# Mutating a nanobody against bacterial peroxiredoxin

The target is a bacterial peroxiredoxin: MILGILVNSDKHLDDIVGLVKAAKDAGHGVKMFAMDDGTLLMEEICKQVGDGAEVAYCNHSAEPRGVKDVEGATSGSQYQNAVMVHDSDKVVVF

The starting nanobody, numbered sequentially along the chain: DVQLVESGGGLVQPGGSLRLSCAASESILGKYSVAWYRQGPGEQRELVAVIFPDGTTHYADSVKGRFTISRDNAKNMVYLLMSNLRPEDTAVYYCNRNGTAPWGQGTQVTVSS

Computed backbone of the complex, before any changes:
């Protein structure tokens, strides 16, 4: 199955990383989209989860927050959010 | 500032139906996705259904075939018709634009015999 994770705040880093690792251990795919304050977590999330999730973030949210060129993540828009929703069997929000 | 207000929750027996309403304070339904989310006891908030600006829809697998999202642009309303309800559908249901905080108060749906 594919689990979608929408990250819209900067307060749940450990929970998000734990969920990705648990999903990978269970053989599930993970897709993630970060927006708003969630973009502040992108570098640390990608560092901790590695290839465990397909990660994208909203560039419009990221630029004002000083977040750019995050290795392992795709800079995108609400289009990537829609793609994640369409591809995912379940979407959870942090 | 656009406000989205949820209503229509209640107590219903398994197999029953309920319609939730989401009232928008102004015309946004052709510009933004509007979605229903739910959060059950001890659960993480999850997407239930979304209607996109172009009118297309998407459903979580757990509700496909039982729930229908729709909109009335003239009334600035989004609806969630829930049919064949199950105890696991018990949750607070939230109407939201693109998953953006802050969340509203939600409307409680309880499915119990």
């Amino acid at each position: 199955m594919i689990l979608g994770i929408l990250v819209n705040s900067d307060k749940h880093l450990d929970d998000i990383v734990g969920l990705v690792k648990a999903a990978k251990d269970a053989g599930h795919g993970v897709k993630m989209f970060a927006m708003d304050d969630g973009t502040l977590l992108m570098e640390e999330i990608c560092k901790q989860v590695g290839d465990g999730a397909e990660v994208a973030y909203c560039n419009h949210s990221a630029e004002p927050r000083g977040v750019k060129d995050v290795e392992g993540a795709t800079s995108g828009s609400q289009y990537q959010n829609a793609v994640m929703v369409h591809d995912s069997d379940k979407v959870v929000v942090f | 500032d656009v406000q989205l207000v949820e209503s229509g929750g209640g107590l219903v027996q398994p197999g029953g139906s309920l319609r939730l309403s989401c009232a928008a304070s102004e015309s946004i339904l052709g510009k933004y996705s509007v979605a229903w989310y739910r959060q059950g006891p001890g659960e993480q908030r999850e997407l239930v259904a979304v209607i996109f600006p172009d009118g297309t829809t998407h459903y979580a697998d757990s509700v496909k075939g039982r729930f229908t999202i729709s909109r009335d642009n003239a009334k600035n309303m989004v609806y969630l018709l829930m049919s064949n309800l199950r105890p696991e559908d018990t949750a607070v249901y939230y109407c939201n634009r693109n998953g953006t905080a802050p969340w509203g108060q939600g409307t409680q749906v309880t499915v119990s015999s």

Every structure here, and every gain, loss or tie in binding, is computed rather than measured.

## Round 1: H58T

With H58T, predicted binding suffers. The nanobody's framework H58 rests against target V85 and H86 and hydrogen-bonds to the V85 backbone. The variant has no reliable pose, but the shorter threonine may be unable to reach that helix.

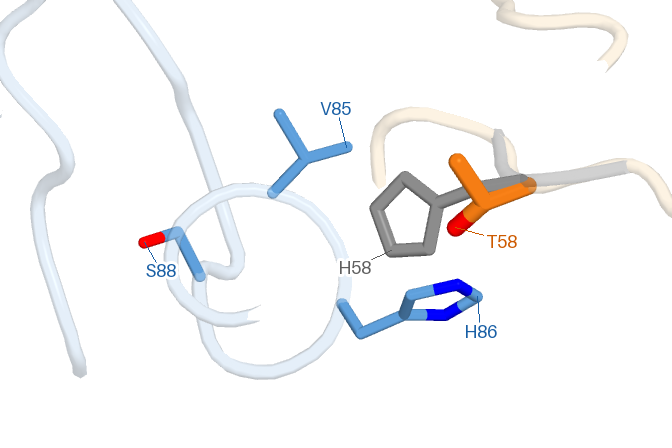
H58T overlaid on the earlier pose, with the old side chain gray, the new one orange, and target V85, H86 and S88 blue. Dashes in these pictures mark polar contacts in a single prediction; some don't hold up in repeat predictions, and the text doesn't count them.

## Round 2: V50F

Mutation V50F sends predicted affinity down. In CDR2, V50 only grazes target V85, and the phenylalanine variant cannot be placed with confidence. A light contact does not always mean spare room, and the ring may crowd the helix.

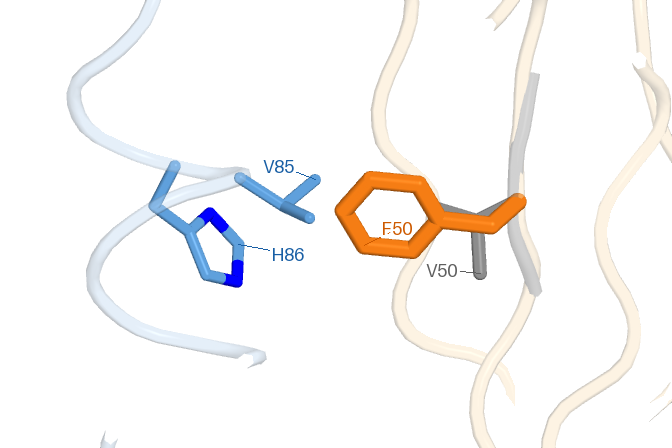
V50F overlaid on the earlier pose, beside target V85 and H86.

## Round 3: G99P and T100F

Against the target, G99P with T100F makes for a worse predicted binder. In CDR3, the G99 backbone hydrogen-bonds to target N8, while T100 brushes target N8, M35 and D36. No dependable pose emerges. Proline restricts the backbone and phenylalanine adds bulk, so either could be responsible.

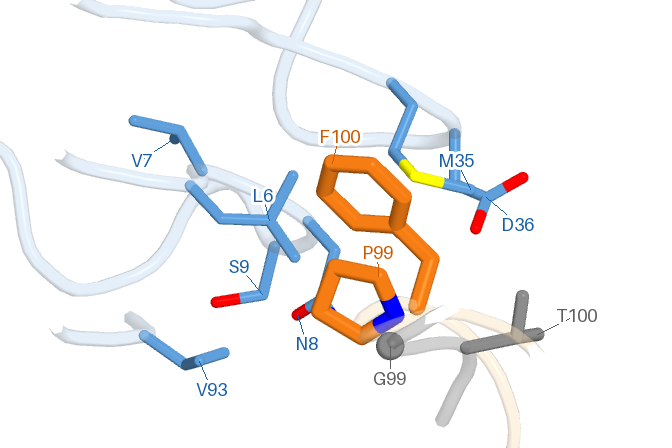
G99P and T100F on the earlier pose, near target L6, N8, M35 and D36.

## Round 4: T100S

As for T100S, predicted binding improves. Serine keeps the hydroxyl and drops a methyl group, still skimming target M35 and D36 but no longer N8. Elsewhere, nanobody H58 gains a hydrogen bond to the target's S88 backbone, and the nanobody's N98 backbone gains one to target N81.

Since the new bonds form at other positions, the smaller side chain may help by letting the nanobody settle differently. T100S enters the working design.

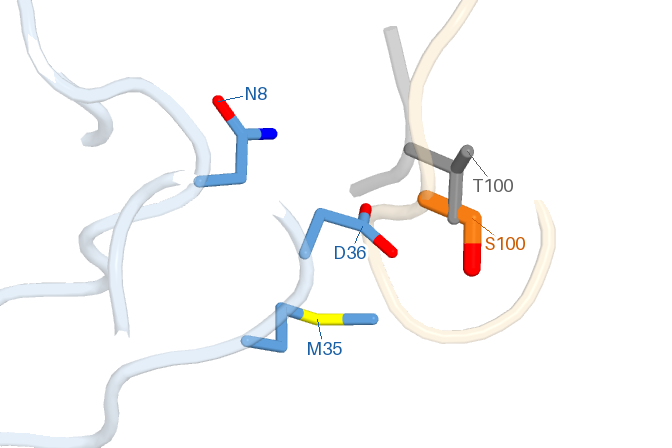
T100S beside target N8, M35 and D36.

## Round 5: F52Y and G99D

For F52Y with G99D, predicted affinity is flagged sharply down. In the working design, F52 of CDR2 leans on target A82, and G99 bonds through its backbone to target N8. The variant's pose is uncertain. Aspartate adds charge and bulk where there was no side chain, but its effect cannot be separated from that of tyrosine's hydroxyl.

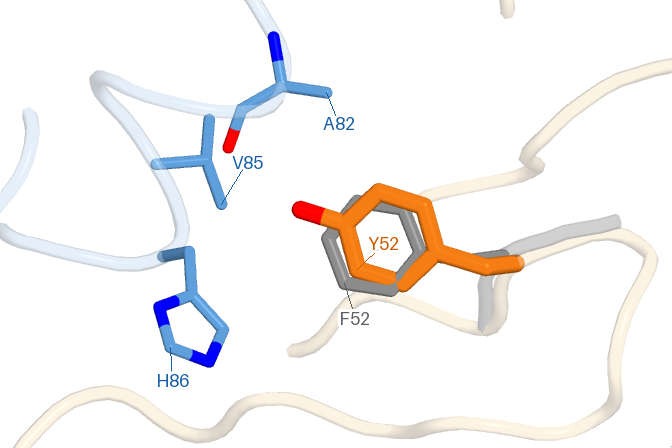
F52Y on the earlier pose, near target A82, V85 and H86.

## Round 6: N98I and S100D

N98I plus S100D makes for a much worse predicted binder. Nanobody N98 lies against target Q78 and bonds through its backbone to N81, while S100 sits at the edge of target M35 and D36. The new contacts cannot be trusted, though isoleucine offers Q78 no polar partner and aspartate could repel D36.

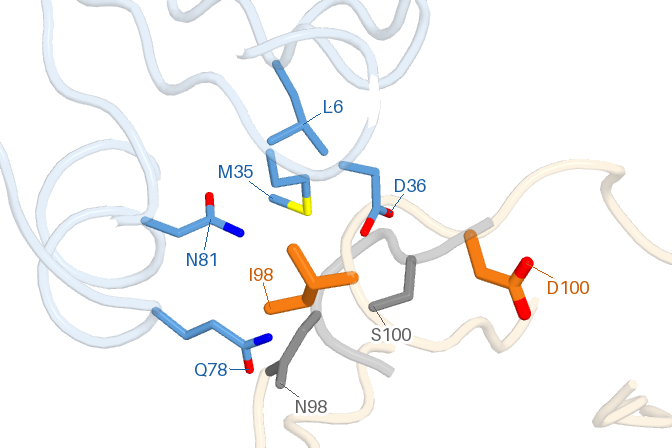
N98I and S100D with target M35, D36, Q78 and N81.

## Round 7: N98L and S100G

With N98L and S100G, predicted binding suffers badly. No convincing pose shows what becomes of the loop's contacts with target Q78, N81, M35 and D36. This pair adds no charge, so suspicion falls on a greasy leucine among polar neighbors, a loop loosened by glycine, or both.

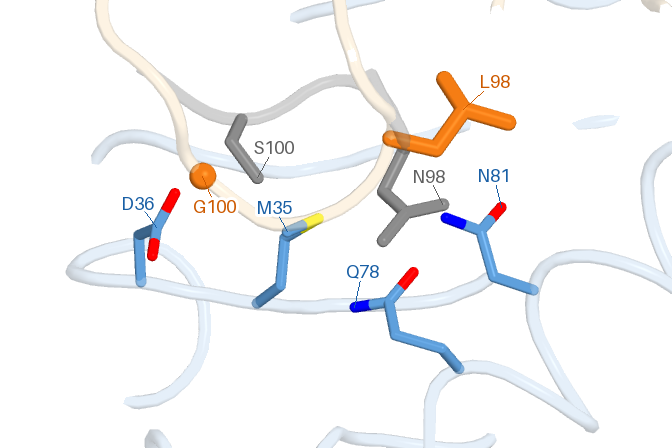
N98L and S100G on the earlier pose, near target M35, D36, Q78 and N81.

## Round 8: F52S

Mutation F52S takes predicted affinity steeply down. It removes the ring that covers target A82, and the nanobody no longer has a well-defined placement. The working design at this stage may depend on that hydrophobic contact, which a small polar serine would struggle to replace.

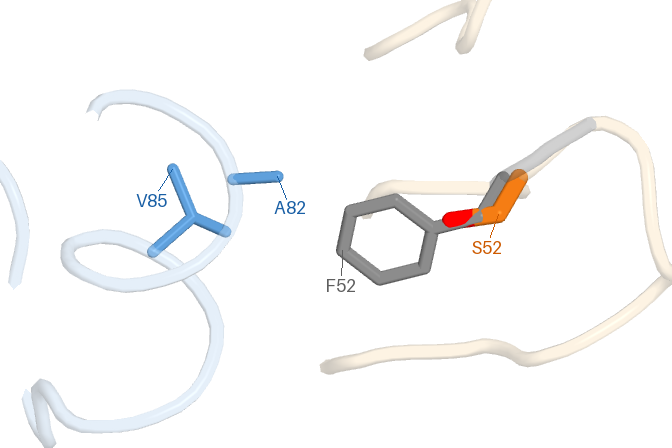
F52S on the earlier pose, beside target A82 and V85.

## Round 9: N98Q and A101T

Against the target, N98Q with A101T makes for a far better predicted binder. Glutamine keeps asparagine's contact with target Q78 and its backbone bond to N81. Being one methylene longer, it apparently also has the reach for its new hydrogen bond to Q78.

Where A101 only brushes target N8 and D36, T101 sits against N8 and hydrogen-bonds to D36 through both backbone and side chain. A hydroxyl is a natural donor for that carboxylate. The nanobody's framework W103 also comes into contact with target V93.

Both mutations add plausible interactions, and neither can claim the gain alone. They join T100S in the working design.

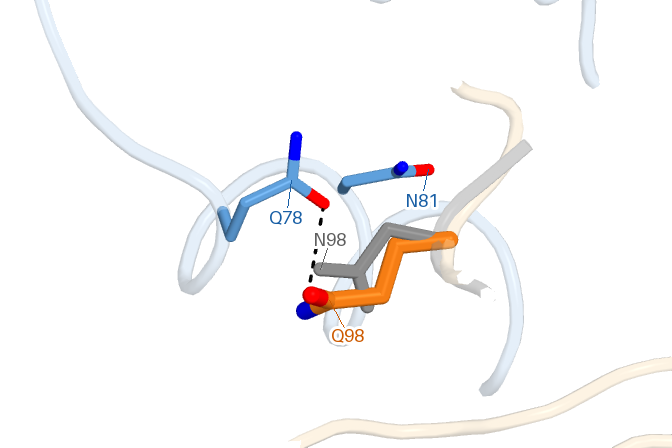
N98Q beside target Q78 and N81.

## Round 10: G99P

On the matter of G99P alone, predicted binding suffers heavily. Glycine's backbone bonds to target N8, whereas the variant has no credible pose. Proline lacks an amide hydrogen and allows few backbone angles, so it probably cannot support the same loop shape.

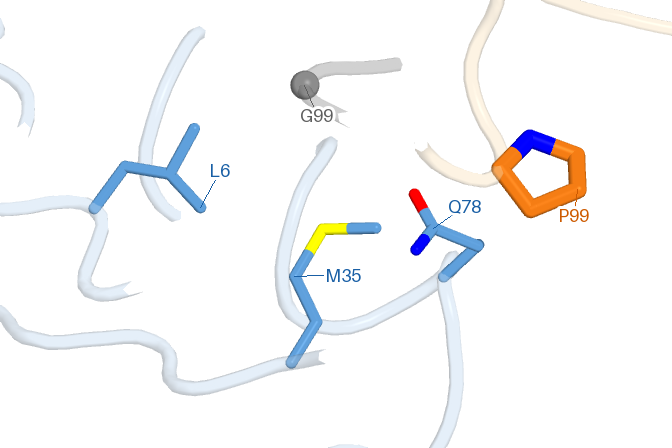
G99P on the earlier pose, near target L6, M35 and Q78.

## Round 11: G99N and S100N

For G99N with S100N, the affinity prediction is well down. Both residues grow, one at the backbone bond to target N8 and the other at the light contact with M35 and D36. Crowding is a reasonable guess, but the pose is too uncertain to confirm it.

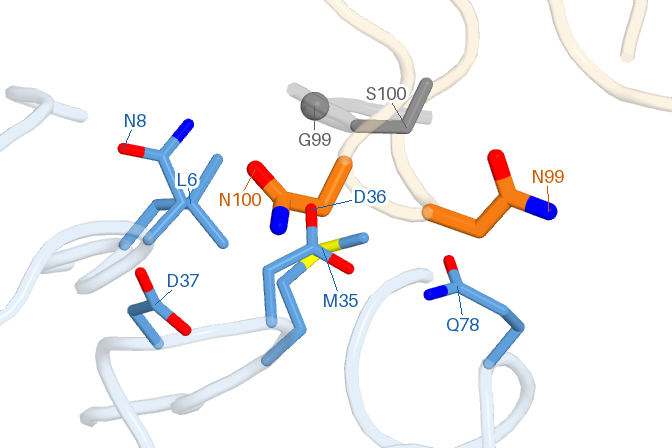
G99N and S100N on the earlier pose, near target L6, N8, M35 and D36.

## Round 12: G99S and S100T

G99S plus S100T gives a much poorer predicted binder. This adds a side chain at the bond to target N8 and restores the methyl near M35 and D36 that round 4 removed. No firm pose results, which suggests that even small additions are hard to fit here.

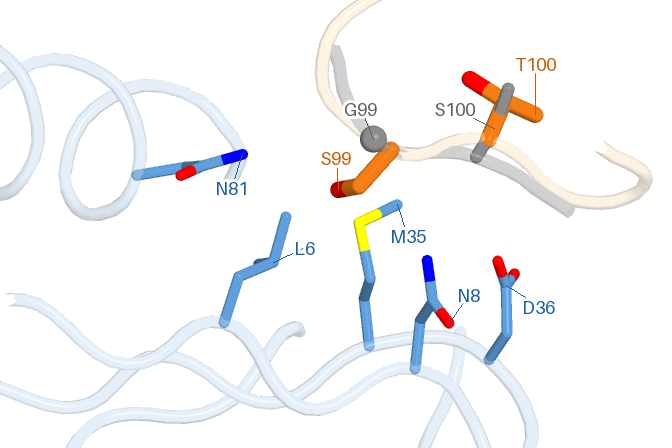
G99S and S100T with target L6, N8, M35 and D36.

## Round 13: Q98N and G99S

With Q98N and G99S, predicted binding weakens greatly. The variant's contacts are unresolved. Shortening residue 98 could forfeit the hydrogen bond to target Q78, while serine could disturb the backbone near target N8, and the two effects are not separated.

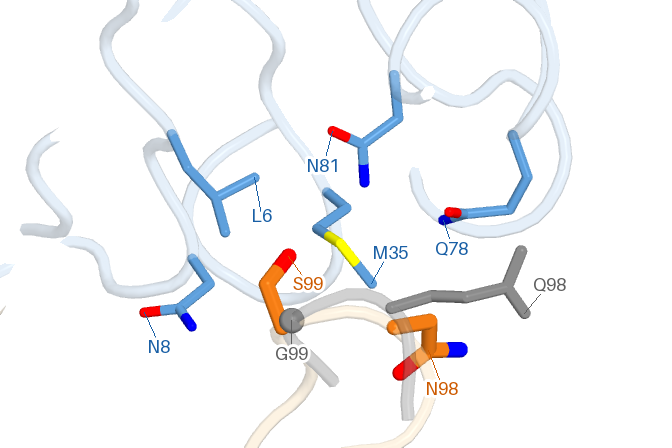
Q98N and G99S on the earlier pose, near target N8, Q78 and N81.

## Round 14: Q98H

Mutation Q98H registers a large drop in predicted affinity. Glutamine hydrogen-bonds to target Q78 and, through its backbone, to N81, while the histidine variant cannot be reliably positioned. Polarity alone seems insufficient, perhaps because a rigid ring cannot match the geometry of a flexible amide.

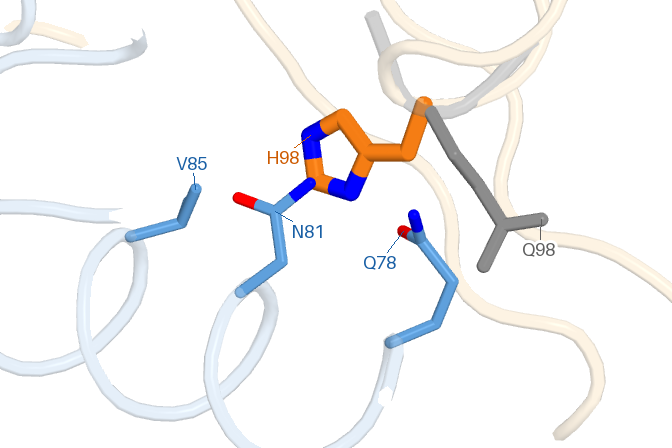
Q98H on the earlier pose, beside target Q78, N81 and V85.

## Round 15: F52S

Against the target, F52S now leaves the binder about unchanged in prediction. The ring's contact with target A82 goes, and serine finds no lasting partner. The same mutation is very costly in round 8, so the CDR3 contacts gained since may make the ring dispensable. With no improvement on offer, the working design keeps F52.

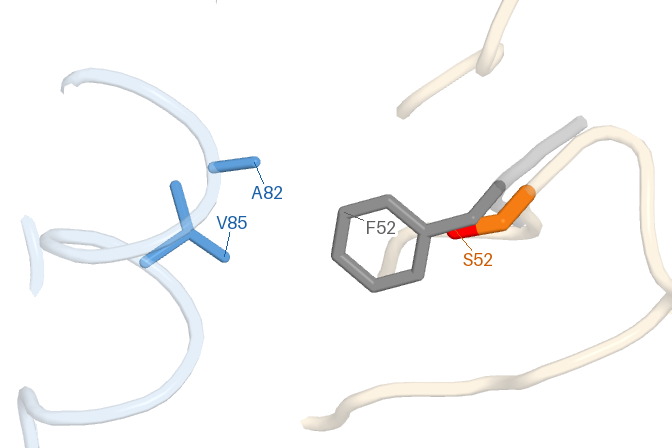
F52S beside target A82 and V85.

## Round 16: G99A

As for G99A, predicted binding suffers severely. Alanine keeps the backbone bond to target N8 and even adds contact with L6. However, nanobody Q98 loses its hydrogen bonds to target Q78 and N81, and framework R45 stops resting against target V93.

The extra methyl seems to shift the loop, buying a local contact at its neighbors' expense. That fits the poorer predictions for every variant that replaces G99.

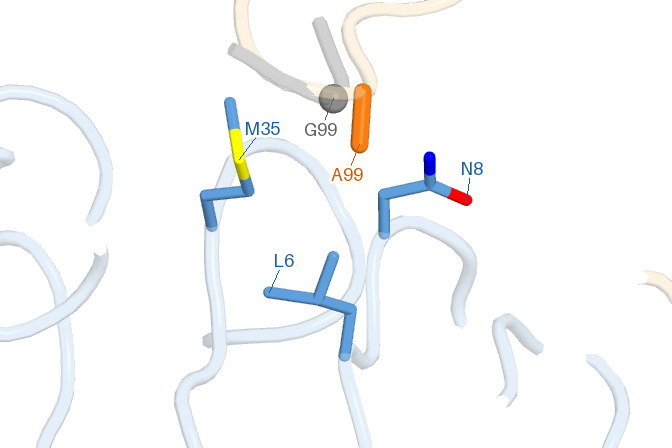
G99A beside target L6, N8 and M35.

## Round 17: T101G

Mutation T101G brings predicted affinity far down. Threonine's hydrogen bonds to target D36 and its contact with N8 give way to a faint touch on D36. Nanobody Q98 also loses its hold on target Q78, so T101 probably steadies the loop as well as binding directly.

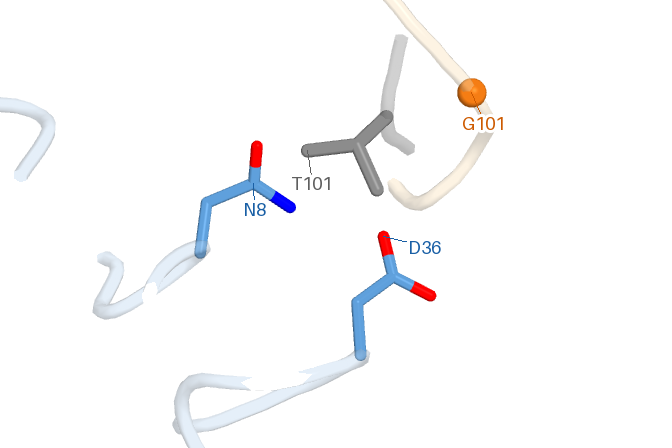
T101G beside target N8 and D36.

## What this target wants

The best design carries N98Q, T100S and A101T: DVQLVESGGGLVQPGGSLRLSCAASESILGKYSVAWYRQGPGEQRELVAVIFPDGTTHYADSVKGRFTISRDNAKNMVYLLMSNLRPEDTAVYYCNRQGSTPWGQGTQVTVSS

Its predicted binding is far better than the starting nanobody's, with moderate confidence in the modelled interface.

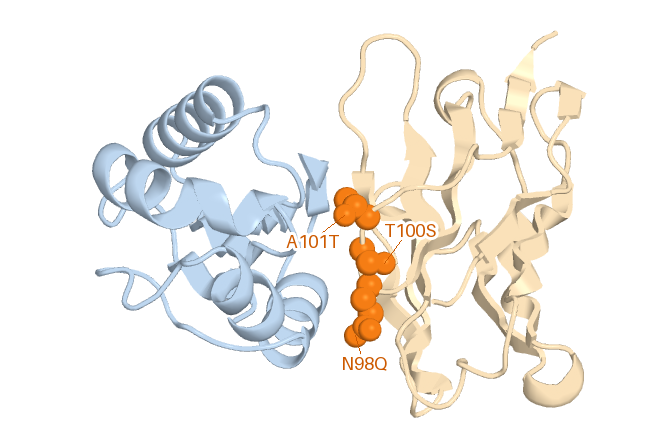
The final complex, with the target pale blue, the nanobody pale orange and the mutated side chains as orange spheres.

The framework carries much of the modelled interface. Nanobody R45, L47 and D61 bond backbone to backbone with target V93, V91 and D89, respectively, and Q44 bonds to the V93 backbone while touching F94. Nanobody Y37, L47 and W103 supply hydrophobic contact across target V85, V91 and V93. None of these nanobody positions is mutated, so their preferences are untested, including that of D61, whose charge sits near the like charge of target D89.

Along the target's helix, the predictions favor histidine over threonine at nanobody position 58, and valine over phenylalanine at 50. The ring at 52 appears to matter less once CDR3 is better anchored.

In CDR3, they favor glutamine at 98 to reach target Q78, glycine at 99 beside N8, a small serine at 100, and threonine at 101 to bond with D36. They argue against any of the tested side chains at 99, histidine at 98 and glycine at 101. Hydrophobic residues at 98 and large or acidic ones at 100 also look unpromising, though that evidence comes only from paired mutations.